# An antibody Fv against a bacterial four-helix bundle protein

The starting design was an antibody Fv that sat against the helices of a bacterial four-helix bundle protein. All structures and binding effects described here were computed, and none was measured.

Target sequence: MKITRFEDIEAWQEARKLVNMIYDAINGSEKFQRDYRLVNQIQGAAVSSMSNIAEGFSRRSNNEFIQFLFISKSSVAEVQSQLYVALDQNYISKETFEQIFNQAETVSKLDSGFIKYLQSQPNKLNKLNKHKSPNKLNKPKQLKQPK

Starting design: VH: DVQLQESGPSLVKPSQTLSLTCSVTGDSFAFLSWSWIRKFPGNRLEYMGYVTVSGRARYNPSLKSRISITRDTSKNQYYLDLNSVTTEDTATYYCANLTRDYWGQGTLVTVSA VL: DIVLTQSPATLSVTPGNSVSLSCRASQSVASFLHWYQQKSHESPRLLIKFKSTLMSGIPSRFSGSGSGTDFTLSINSVETEDFGMYFCQQDLIFNQTFGGGTKLEIK

A model of the two together, with the target as the first chain:
Amino acid sequence: MKITRFEDIEAWQEARKLVNMIYDAINGSEKFQRDYRLVNQIQGAAVSSMSNIAEGFSRRSNNEFIQFLFISKSSVAEVQSQLYVALDQNYISKETFEQIFNQAETVSKLDSGFIKYLQSQPNKLNKLNKHKSPNKLNKPKQLKQPK
Amino acid sequence: DVQLQESGPSLVKPSQTLSLTCSVTGDSFAFLSWSWIRKFPGNRLEYMGYVTVSGRARYNPSLKSRISITRDTSKNQYYLDLNSVTTEDTATYYCANLTRDYWGQGTLVTVSA
Amino acid sequence: DIVLTQSPATLSVTPGNSVSLSCRASQSVASFLHWYQQKSHESPRLLIKFKSTLMSGIPSRFSGSGSGTDFTLSINSVETEDFGMYFCQQDLIFNQTFGGGTKLEIK
């Protein structure tokens, strides 16, 4: 398996869509925009769902990467909880709520699938296939080769 | 240098199951998701669904009762099964990864008696 | 499903002239609007991702603009190799959808 950039991780790609859906929902509702505290909290959680995947990718071991993927899942759950507040306050329609909630569920399932994949890998240092310099032999940050 | 190749029958009778295989060659792609897209006569494109690294699939709701997308990572193969086909399922079928702009050559499947 | 409406359906142009192709979404797709070219007997080819990012190897005469619901593909000084079908595609909201296409043909 060869992942050389966090942008290739599907969970990250779907988290990016979740972030954009959240920002679109806020920008399309003046009532939502005026709820400054909720806006900051839900945007922060959505961005964290995305950024923790990227940070986990940069870590040295699969175990560290797994920890960041769990943090991403937790951030997604926070977004889902806060969407109920936005729905109950009529900041978003039921249709918009379902679209964003389902996108969040997709990110959570992709995080879980990737955690399960990483857990199934044998004890093995992450190495970047393109990092062959002797001064780069210590603690590479690449996932193990897939089969 | 990734290559995708669709394979399967070019003619399927109504009510049968359309079964196609996508074979991927090049670097290992166990981490990528693979999609199926079809182009109808008249040049309309329809996204059919995808299968993820973990084997989870997600389907176009208009097809969800008839479609199955699966993978065999040991063979680098991805499969489309479309049940109970009609002449309206006549199309060119592509396997693809849209994010990476990887496409097979496409295979025309005609559904006719 | 998000409906992407492309106009015109057919665009006839003399090589050397410039054209603009329209894509309108039934609801906001943010920047998740992509443009594909498909020539006869070929697979689709991604020209522009995320409304305006030109893919590597695509000539600079292609450009994209717009946001939200209203997007444009521009081809400055059309060349004979540019004739074919052009599709917009959104992937913000599942199920992903394609526009009906614009056929660019020689006048």
């Amino acid at each position: 398996m060869k992942i050389t950039r966090f942008e290739d991780i599907e969970a990250w790609q779907e988290a990016r869509k979740l972030v954009n859906m959240i920002y679109d929902a806020i920008n399309g509702s003046e009532k939502f925009q005026r709820d400054y505290r909720l806006v900051n909290q839900i945007q922060g959680a959505a961005v964290s769902s995305m950024s923790n995947i990227a940070e986990g990718f940069s870590r040295r071991s699969n175990n560290e990467f797994i920890q960041f993927l769990f943090i991403s899942k937790s951030s997604v759950a926070e977004v889902q909880s806060q969407l109920y507040v936005a729905l109950d306050q009529n900041y978003i329609s039921k249709e918009t709520f379902e679209q964003i909630f389902n996108q969040a569920e997709t990110v959570s399932k992709l995080d879980s699938g990737f955690i399960k994949y990483l857990q199934s890998q044998p004890n093995k240092l992450n190495k970047l296939n393109k990092h062959k310099s002797p001064n780069k032999l210590n603690k590479p940050k690449q996932l193990k080769q897939p089969k | 240098d990734v290559q995708l190749q669709e394979s399967g029958p070019s003619l399927v009778k109504p009510s049968q199951t359309l079964s196609l295989t996508c074979s991927v060659t090049g670097d290992s792609f166990a981490f990528l998701s693979w999609s199926w897209i079809r182009k109808f006569p008249g040049n309309r494109l329809e996204y059919m669904g995808y299968v993820t690294v973990s084997g989870r699939a997600r389907y176009n709701p208009s097809l969800k009762s008839r479609i199955s997308i699966t993978r065999d990572t040991s063979k680098n193969q991805y499969y489309l099964d479309l049940n109970s086909v009609t002449t309206e399922d006549t199309a060119t079928y592509y396997c693809a990864n849209l994010t990476r702009d990887y496409w097979g050559q496409g295979t025309l499947v005609t559904v006719s008696a | 499903d998000i409906v992407l409406t492309q106009s015109p359906a057919t665009l006839s142009v003399t090589p050397g002239n410039s054209v603009s192709l329209s894509c309108r979404a039934s609801q906001s797709v943010a920047s998740f609007l992509h443009w594909y070219q498909q020539k006869s007997h070929e697979s689709p080819r991604l020209l522009i991702k995320f409304k305006s990012t030109l893919m590597s190897g695509i000539p600079s005469r292609f450009s994209g603009s717009g946001s939200g619901t209203d997007f444009t593909l521009s081809i400055n000084s059309v060349e004979t190799e540019d004739f074919g079908m052009y599709f917009c595609q959104q992937d913000l909201i599942f199920n992903q959808t394609f526009g009906g296409g614009t056929k660019l043909e020689i006048k």

Binder residues carry the prefix H: (heavy chain) or L: (light chain), and target residues carry none. Numbering is sequential along each chain and follows no antibody scheme.

At the outset, the light chain lay across Arg16, Lys17, Asn20 and Met21, with L:Phe32, L:Phe50 and L:Leu92 providing the packing and L:Asp91 forming a salt bridge with Lys17. On the heavy chain, H:Ser33 hydrogen-bonded to Glu10, H:Arg100 paired with Asp8, and CDR-H2 rested near Lys109 and Gly113. Each mutant was built on the best design so far, called the current lead, and compared with it.

## Around Glu10, Lys17 and Gln99

Tyrosine in place of L:Gln96 was predicted to bind better than the starting design. The glutamine in CDR-L3 had made no stable contact, whereas the tyrosine hydrogen-bonded to Lys17, probably helped by the longer reach of its hydroxyl. The pose shifted and H:Ser54 left Gly113. This mutant became the current lead.

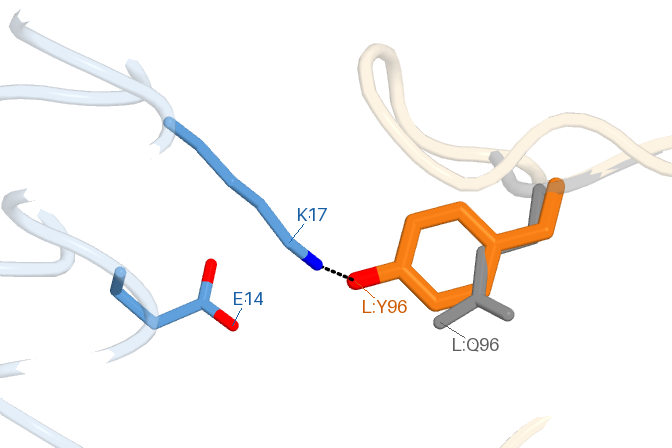
Tyrosine in place of L:Gln96 near Glu14 and Lys17, with the old side chain gray, the new one orange and target residues blue. These views use one predicted model apiece and draw its polar contacts as dashes; some don't hold up in repeat predictions, and the text doesn't count them.

Isoleucine in place of H:Ser33 loosened the modelled hold on the target. The serine in CDR-H1 had hydrogen-bonded to Glu10; the isoleucine packed against that residue and bonded to it through the backbone. A carboxylate likely prefers a hydroxyl to a hydrocarbon neighbor, and new packing by nearby residues on Met1, Ile3 and Glu10 did not compensate. The serine stayed.

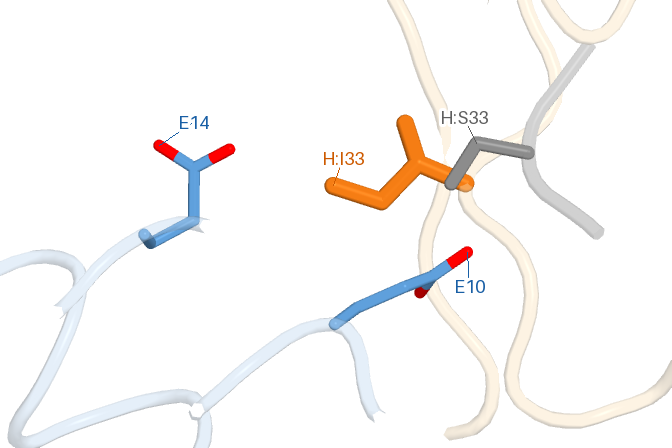
Isoleucine in place of H:Ser33, with Glu10 and Glu14.

For isoleucine in place of L:Phe50, the computed verdict was essentially unchanged binding. The CDR-L2 ring had lain against Arg16, which the isoleucine only grazed. The pose moved, L:Tyr96 lost its bond to Lys17, and H:Phe31 gained contact with Ile3. Either the ring contributed little or these changes offset one another. The substitution was not kept.

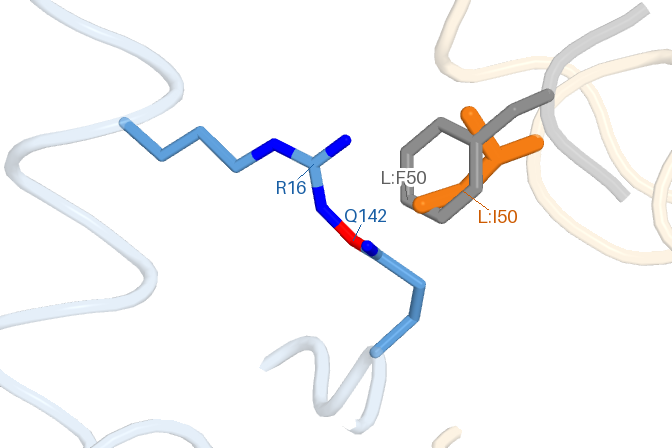
Isoleucine in place of L:Phe50, with Arg16 and Gln142.

With tyrosine in place of L:Gln27, predicted binding was impaired. The CDR-L1 glutamine had hydrogen-bonded to Gln99, while the bulkier tyrosine bonded to Thr96 instead. In the shifted pose H:Phe31 touched Ile3, but H:Arg100 came close to the like-charged Arg5. That repulsion or the loss of Gln99 may have been the cost, and the glutamine was retained.

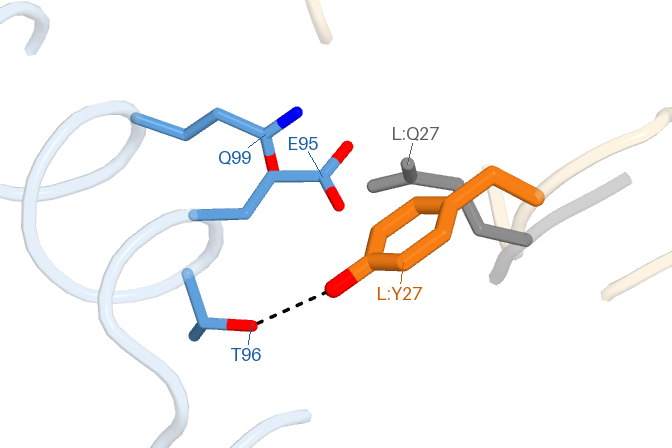
Tyrosine in place of L:Gln27, with Glu95, Thr96 and Gln99.

The mutant with leucine in place of H:Ala30, serine in place of L:Leu92 and asparagine in place of L:Tyr96 had an estimated affinity far below that of the current lead. H:Ala30 had held no steady contact, but L:Leu92 had packed on Lys17 and Met21, and L:Tyr96 had bonded to Lys17. Shortening both CDR-L3 side chains plausibly undermined this patch. The complex could not be modelled reliably, however, and no single substitution could be blamed. All three were dropped.

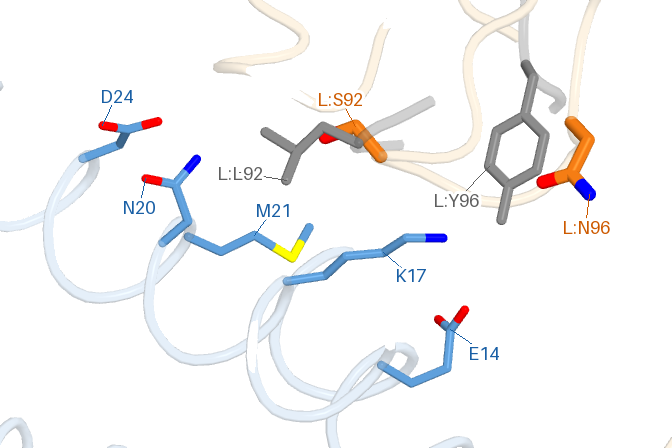
Serine in place of L:Leu92 and asparagine in place of L:Tyr96, with Glu14, Lys17, Asn20, Met21 and Asp24.

## The Asp8 and Asn20 patches

Taken together, glycine in place of H:Leu32, arginine in place of H:Thr99 and isoleucine in place of L:Ala30 were predicted to bind better than the current lead. Neither heavy-chain position had made a lasting contact before. Now H:Gly32 formed a backbone-to-backbone hydrogen bond with Asp8, perhaps because glycine let the loop approach more closely, and H:Arg99 packed on Gln13, though near the positive Lys17. Where L:Ala30 had touched only Asn20, the larger isoleucine also covered Met21 and Asp24.

As the pose shifted, H:Phe31 settled against Thr4, Ile9 and Phe57, while L:Ser28 lost its bond to Asp24 and L:Phe32 left Arg16. The gain could not be assigned to any one substitution, and all three were carried forward as the current lead.

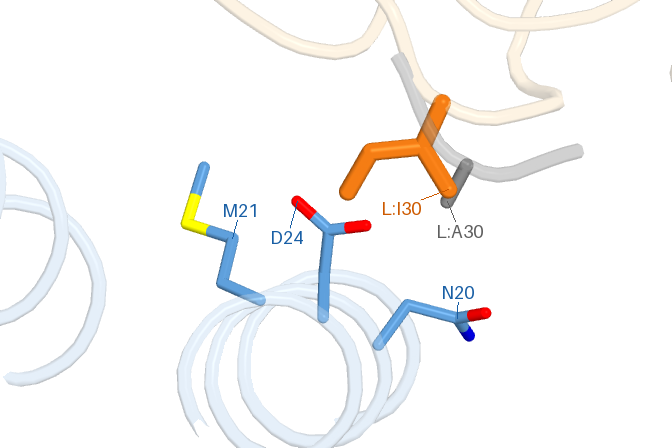
Isoleucine in place of L:Ala30, with Asn20, Met21 and Asp24.

Glycine in place of H:Ser54, glycine in place of H:Arg100 and serine in place of L:Ile30 left the predicted grip looser. H:Ser54 had rested on Gly113, and H:Arg100 had packed against Asp8 and formed a salt bridge with it; neither glycine held a contact. The serine hydrogen-bonded to Asn20 and packed on it, but no longer reached Met21 or Asp24. The binder took a different pose, with contacts lost at all three sites, so the cause could not be isolated. None was kept.

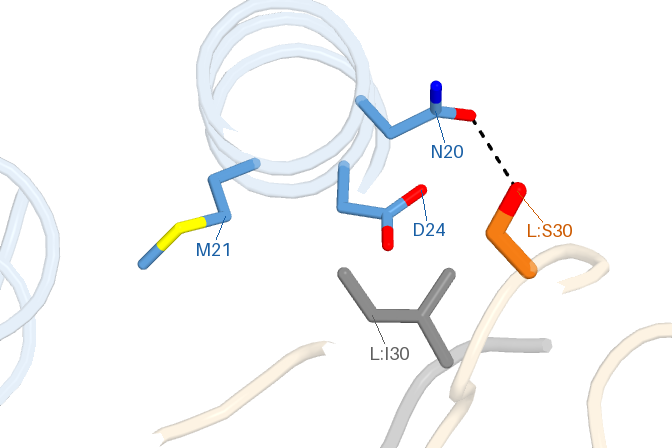
Serine in place of L:Ile30, with Asn20, Met21 and Asp24.

## CDR-H2 beside Phe114 and Tyr117

The calculated verdict on isoleucine in place of H:Val53 was about the same binding. Valine had packed on both Phe114 and Tyr117, whereas isoleucine touched only Tyr117. The pose shifted and H:Arg56 moved off Lys109, losing both packing and a like-charge encounter. The extra carbon brought no evident benefit, and the valine remained.

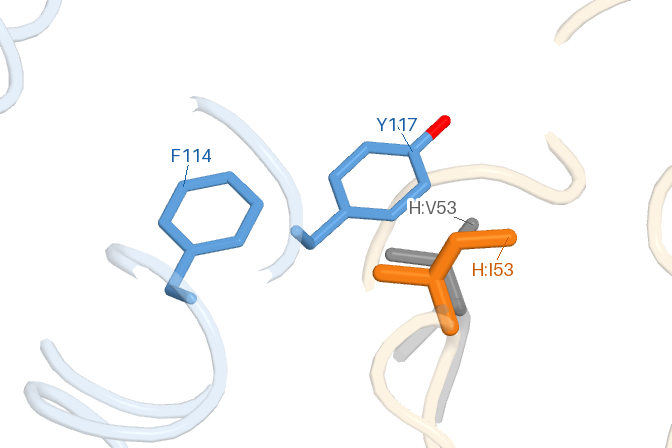
Isoleucine in place of H:Val53, with Phe114 and Tyr117.

With threonine in place of H:Ser54, histidine in place of L:Ser52 and arginine in place of L:Thr53, modelled binding was preserved. The threonine traded the serine's contact with Gly113 for packing on Phe114 and Tyr117. Neither CDR-L2 position had engaged the target; the histidine still did not, and the arginine sat near the like-charged Arg16. In the shifted pose, H:Tyr50 bonded to Glu10, H:Arg56 left Lys109 for a salt bridge with Glu10, and H:Arg100 lost its packing on Asp8. Gains and losses may have cancelled, and the current lead stood.

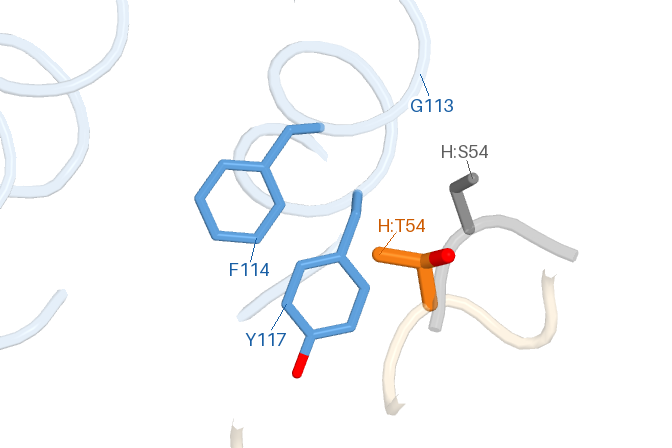
Threonine in place of H:Ser54, with Gly113, Phe114 and Tyr117.

## CDR-H1 and the target's N-terminus

With aspartate in place of H:Ser28, the estimated affinity was close to that of the current lead. The serine had made no persistent contact, and the aspartate only brushed Lys2 and Thr4, forming no salt bridge with the lysine. Elsewhere, H:Arg56 no longer lay close to the charge of Lys109. The substitution was not adopted.

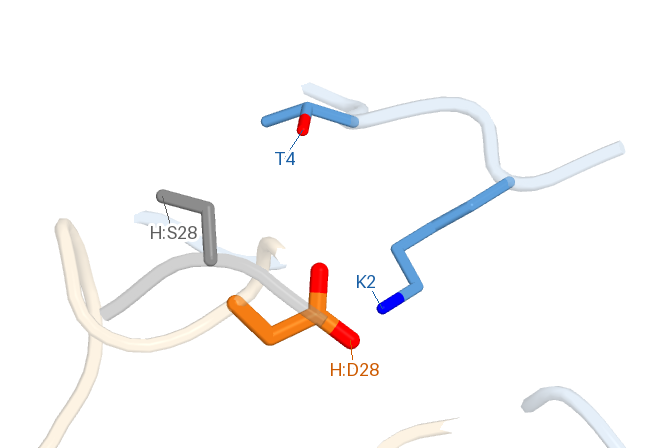
Aspartate in place of H:Ser28, with Lys2 and Thr4.

Threonine in place of H:Ser28 was also computed to be level with the current lead. It made glancing contact with Met1, while H:Asp27 packed on that residue and H:Arg99 approached the positive Arg16. This position seemed too peripheral for small polar replacements to matter, and the serine stayed.

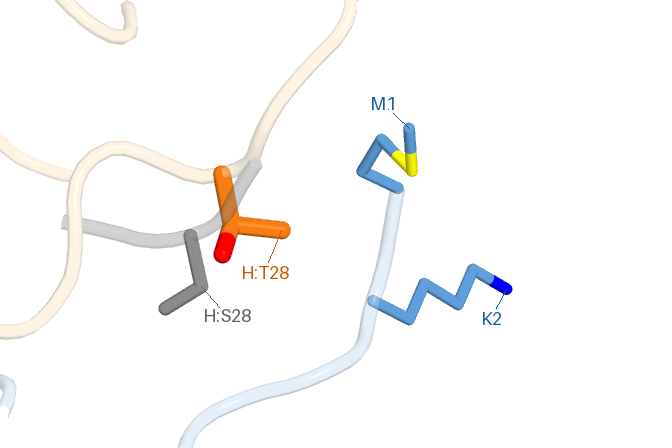
Threonine in place of H:Ser28, with Met1 and Lys2.

## The light chain over Lys17 to Asp24

Glutamine in place of H:Arg100, phenylalanine in place of L:Ile30 and valine in place of L:Thr53 left the expected hold far looser. No trustworthy pose emerged. Glutamine lacks the charge that had paired H:Arg100 with Asp8, and a phenyl ring may have been too large where isoleucine had fitted against Asn20, Met21 and Asp24. L:Thr53 had made no steady contact. Their separate effects were unknown, and the mutant was discarded.

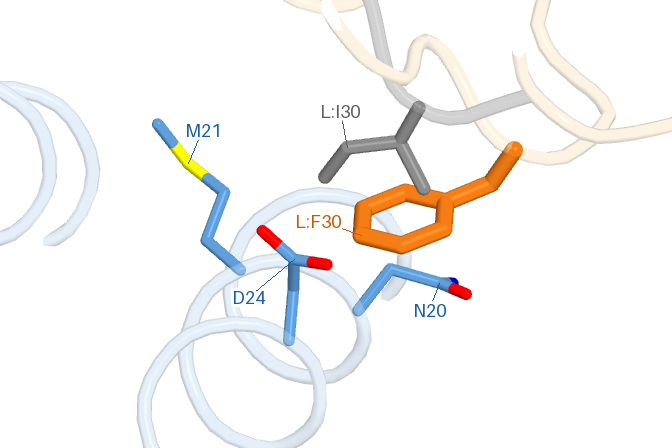
Phenylalanine in place of L:Ile30, with Asn20, Met21 and Asp24.

For proline in place of L:Ile30, the predicted verdict was greatly reduced binding. Of the isoleucine's partners, proline kept Asp24 but lost Asn20 and Met21. The pose shifted, restoring the contacts of L:Ser28 with Asp24 and L:Phe32 with Arg16, while H:Phe31 gave up Thr4, Asp8 and Ile9 for Ile3. Proline's short reach and rigid backbone may thus have disturbed the seating of both chains. The isoleucine was retained.

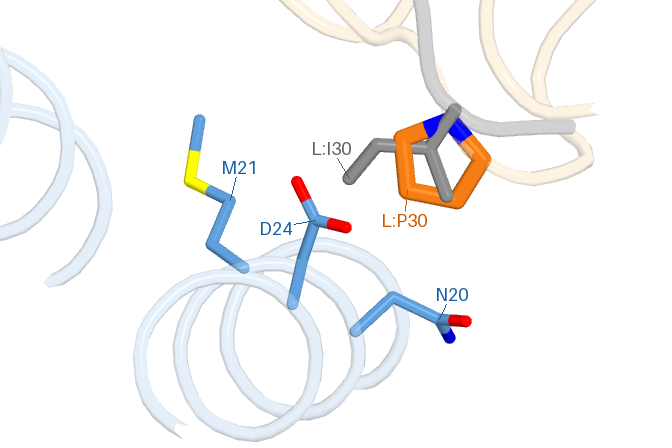
Proline in place of L:Ile30, with Asn20, Met21 and Asp24.

With serine in place of L:Phe32, modelled binding was severely impaired. The CDR-L1 ring had packed against Lys17 and Asn20, and without it the binder could not be placed with confidence. A small hydroxyl side chain presumably could not replace that broad surface, so the phenylalanine stayed.

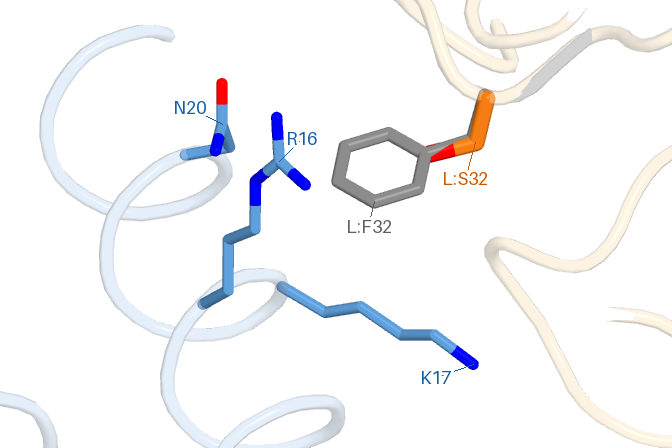
Serine in place of L:Phe32, laid onto the earlier design's pose, with Arg16, Lys17 and Asn20.

The mutant with arginine in place of L:Asp91 had an estimated affinity far lower than that of the current lead. The CDR-L3 aspartate had held Lys17 through a backbone hydrogen bond, and the mutant gave no dependable pose. Although arginine has the same backbone groups, it would bring bulk and positive charge beside the lysine, a likely source of the loss. The aspartate was kept.

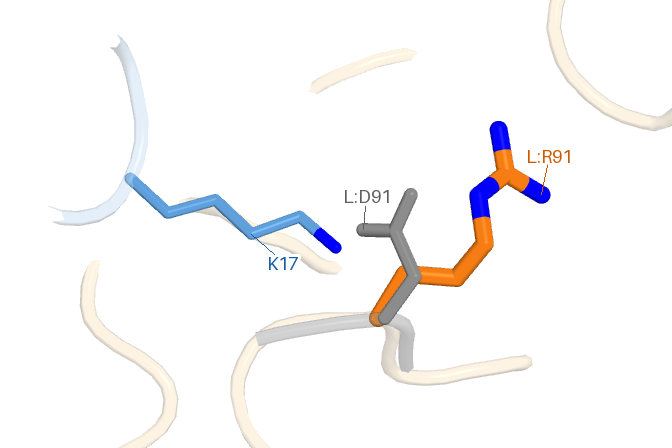
Arginine in place of L:Asp91, laid onto the earlier design's pose, with Lys17.

## CDR-H2 between Glu10 and Lys109

Lysine in place of H:Tyr50 was predicted to be on a par with the current lead. The tyrosine had scarcely met Glu10, whereas the lysine formed salt bridges with Glu10 and Glu14, and H:Ser33 gained packing on Glu10. The contacts did not explain the lack of improvement, though stripping water from charged groups can offset their pairing. The tyrosine remained.

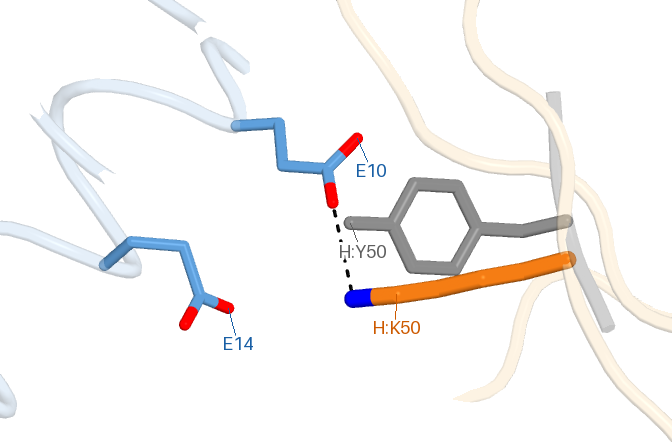
Lysine in place of H:Tyr50, with Glu10 and Glu14.

Phenylalanine in place of H:Arg56 tightened the predicted hold. The arginine had packed on Lys109 and Leu110 while placing its charge near that of the lysine. Phenylalanine kept both contacts without the repulsion, although H:Arg99 drew near Arg16. Earlier mutants had relieved the same repulsion without benefit, so the ring's fit against the leucine and the lysine's hydrocarbon stem probably mattered too. The substitution was kept.

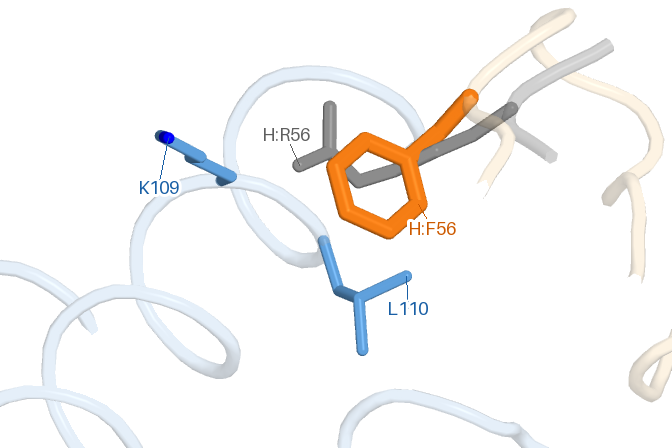
Phenylalanine in place of H:Arg56, with Lys109 and Leu110.

## The interface as a whole

That mutant was the best overall, predicted to bind far better than the starting design and modelled with a confident interface. It carried H:Gly32, H:Phe56, H:Arg99, L:Ile30 and L:Tyr96.

Final design: VH: DVQLQESGPSLVKPSQTLSLTCSVTGDSFAFGSWSWIRKFPGNRLEYMGYVTVSGFARYNPSLKSRISITRDTSKNQYYLDLNSVTTEDTATYYCANLRRDYWGQGTLVTVSA VL: DIVLTQSPATLSVTPGNSVSLSCRASQSVISFLHWYQQKSHESPRLLIKFKSTLMSGIPSRFSGSGSGTDFTLSINSVETEDFGMYFCQQDLIFNYTFGGGTKLEIK

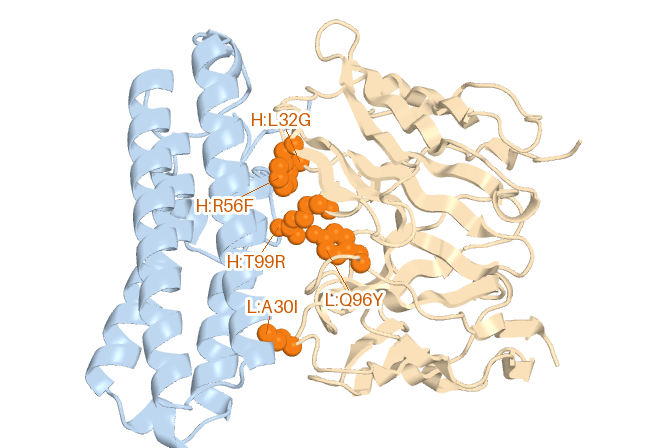
The final complex, with the target pale blue, the binder pale orange and side chains that differ from the start shown as orange spheres.

On the light chain, the predictions favored surrounding Lys17 with an aromatic ring at L:32, aspartate at L:91 and tyrosine at L:96, which finally bonded to Glu14 as well. They also favored a branched hydrophobic side chain at L:30 spanning Asn20, Met21 and Asp24, and glutamine over tyrosine at L:27, facing Gln99.

On the heavy chain, they favored serine over isoleucine at H:33 beside Glu10, and an uncharged ring at H:56 against Lys109 and Leu110. The best model also nested H:Phe31 among Ile9, Phe57, Phe114, Leu125 and Leu128, and held Asp8 with H:Gly32 and H:Arg100, though none of these positions was tested alone.

The predictions argued most strongly against proline at L:30, serine at L:32 and arginine at L:91, and gave no reward for extra salt bridges from H:50 or small changes at H:28 and H:53. Overall, they favored close, uncharged packing against the target's helices, supported by well-placed hydrogen bonds.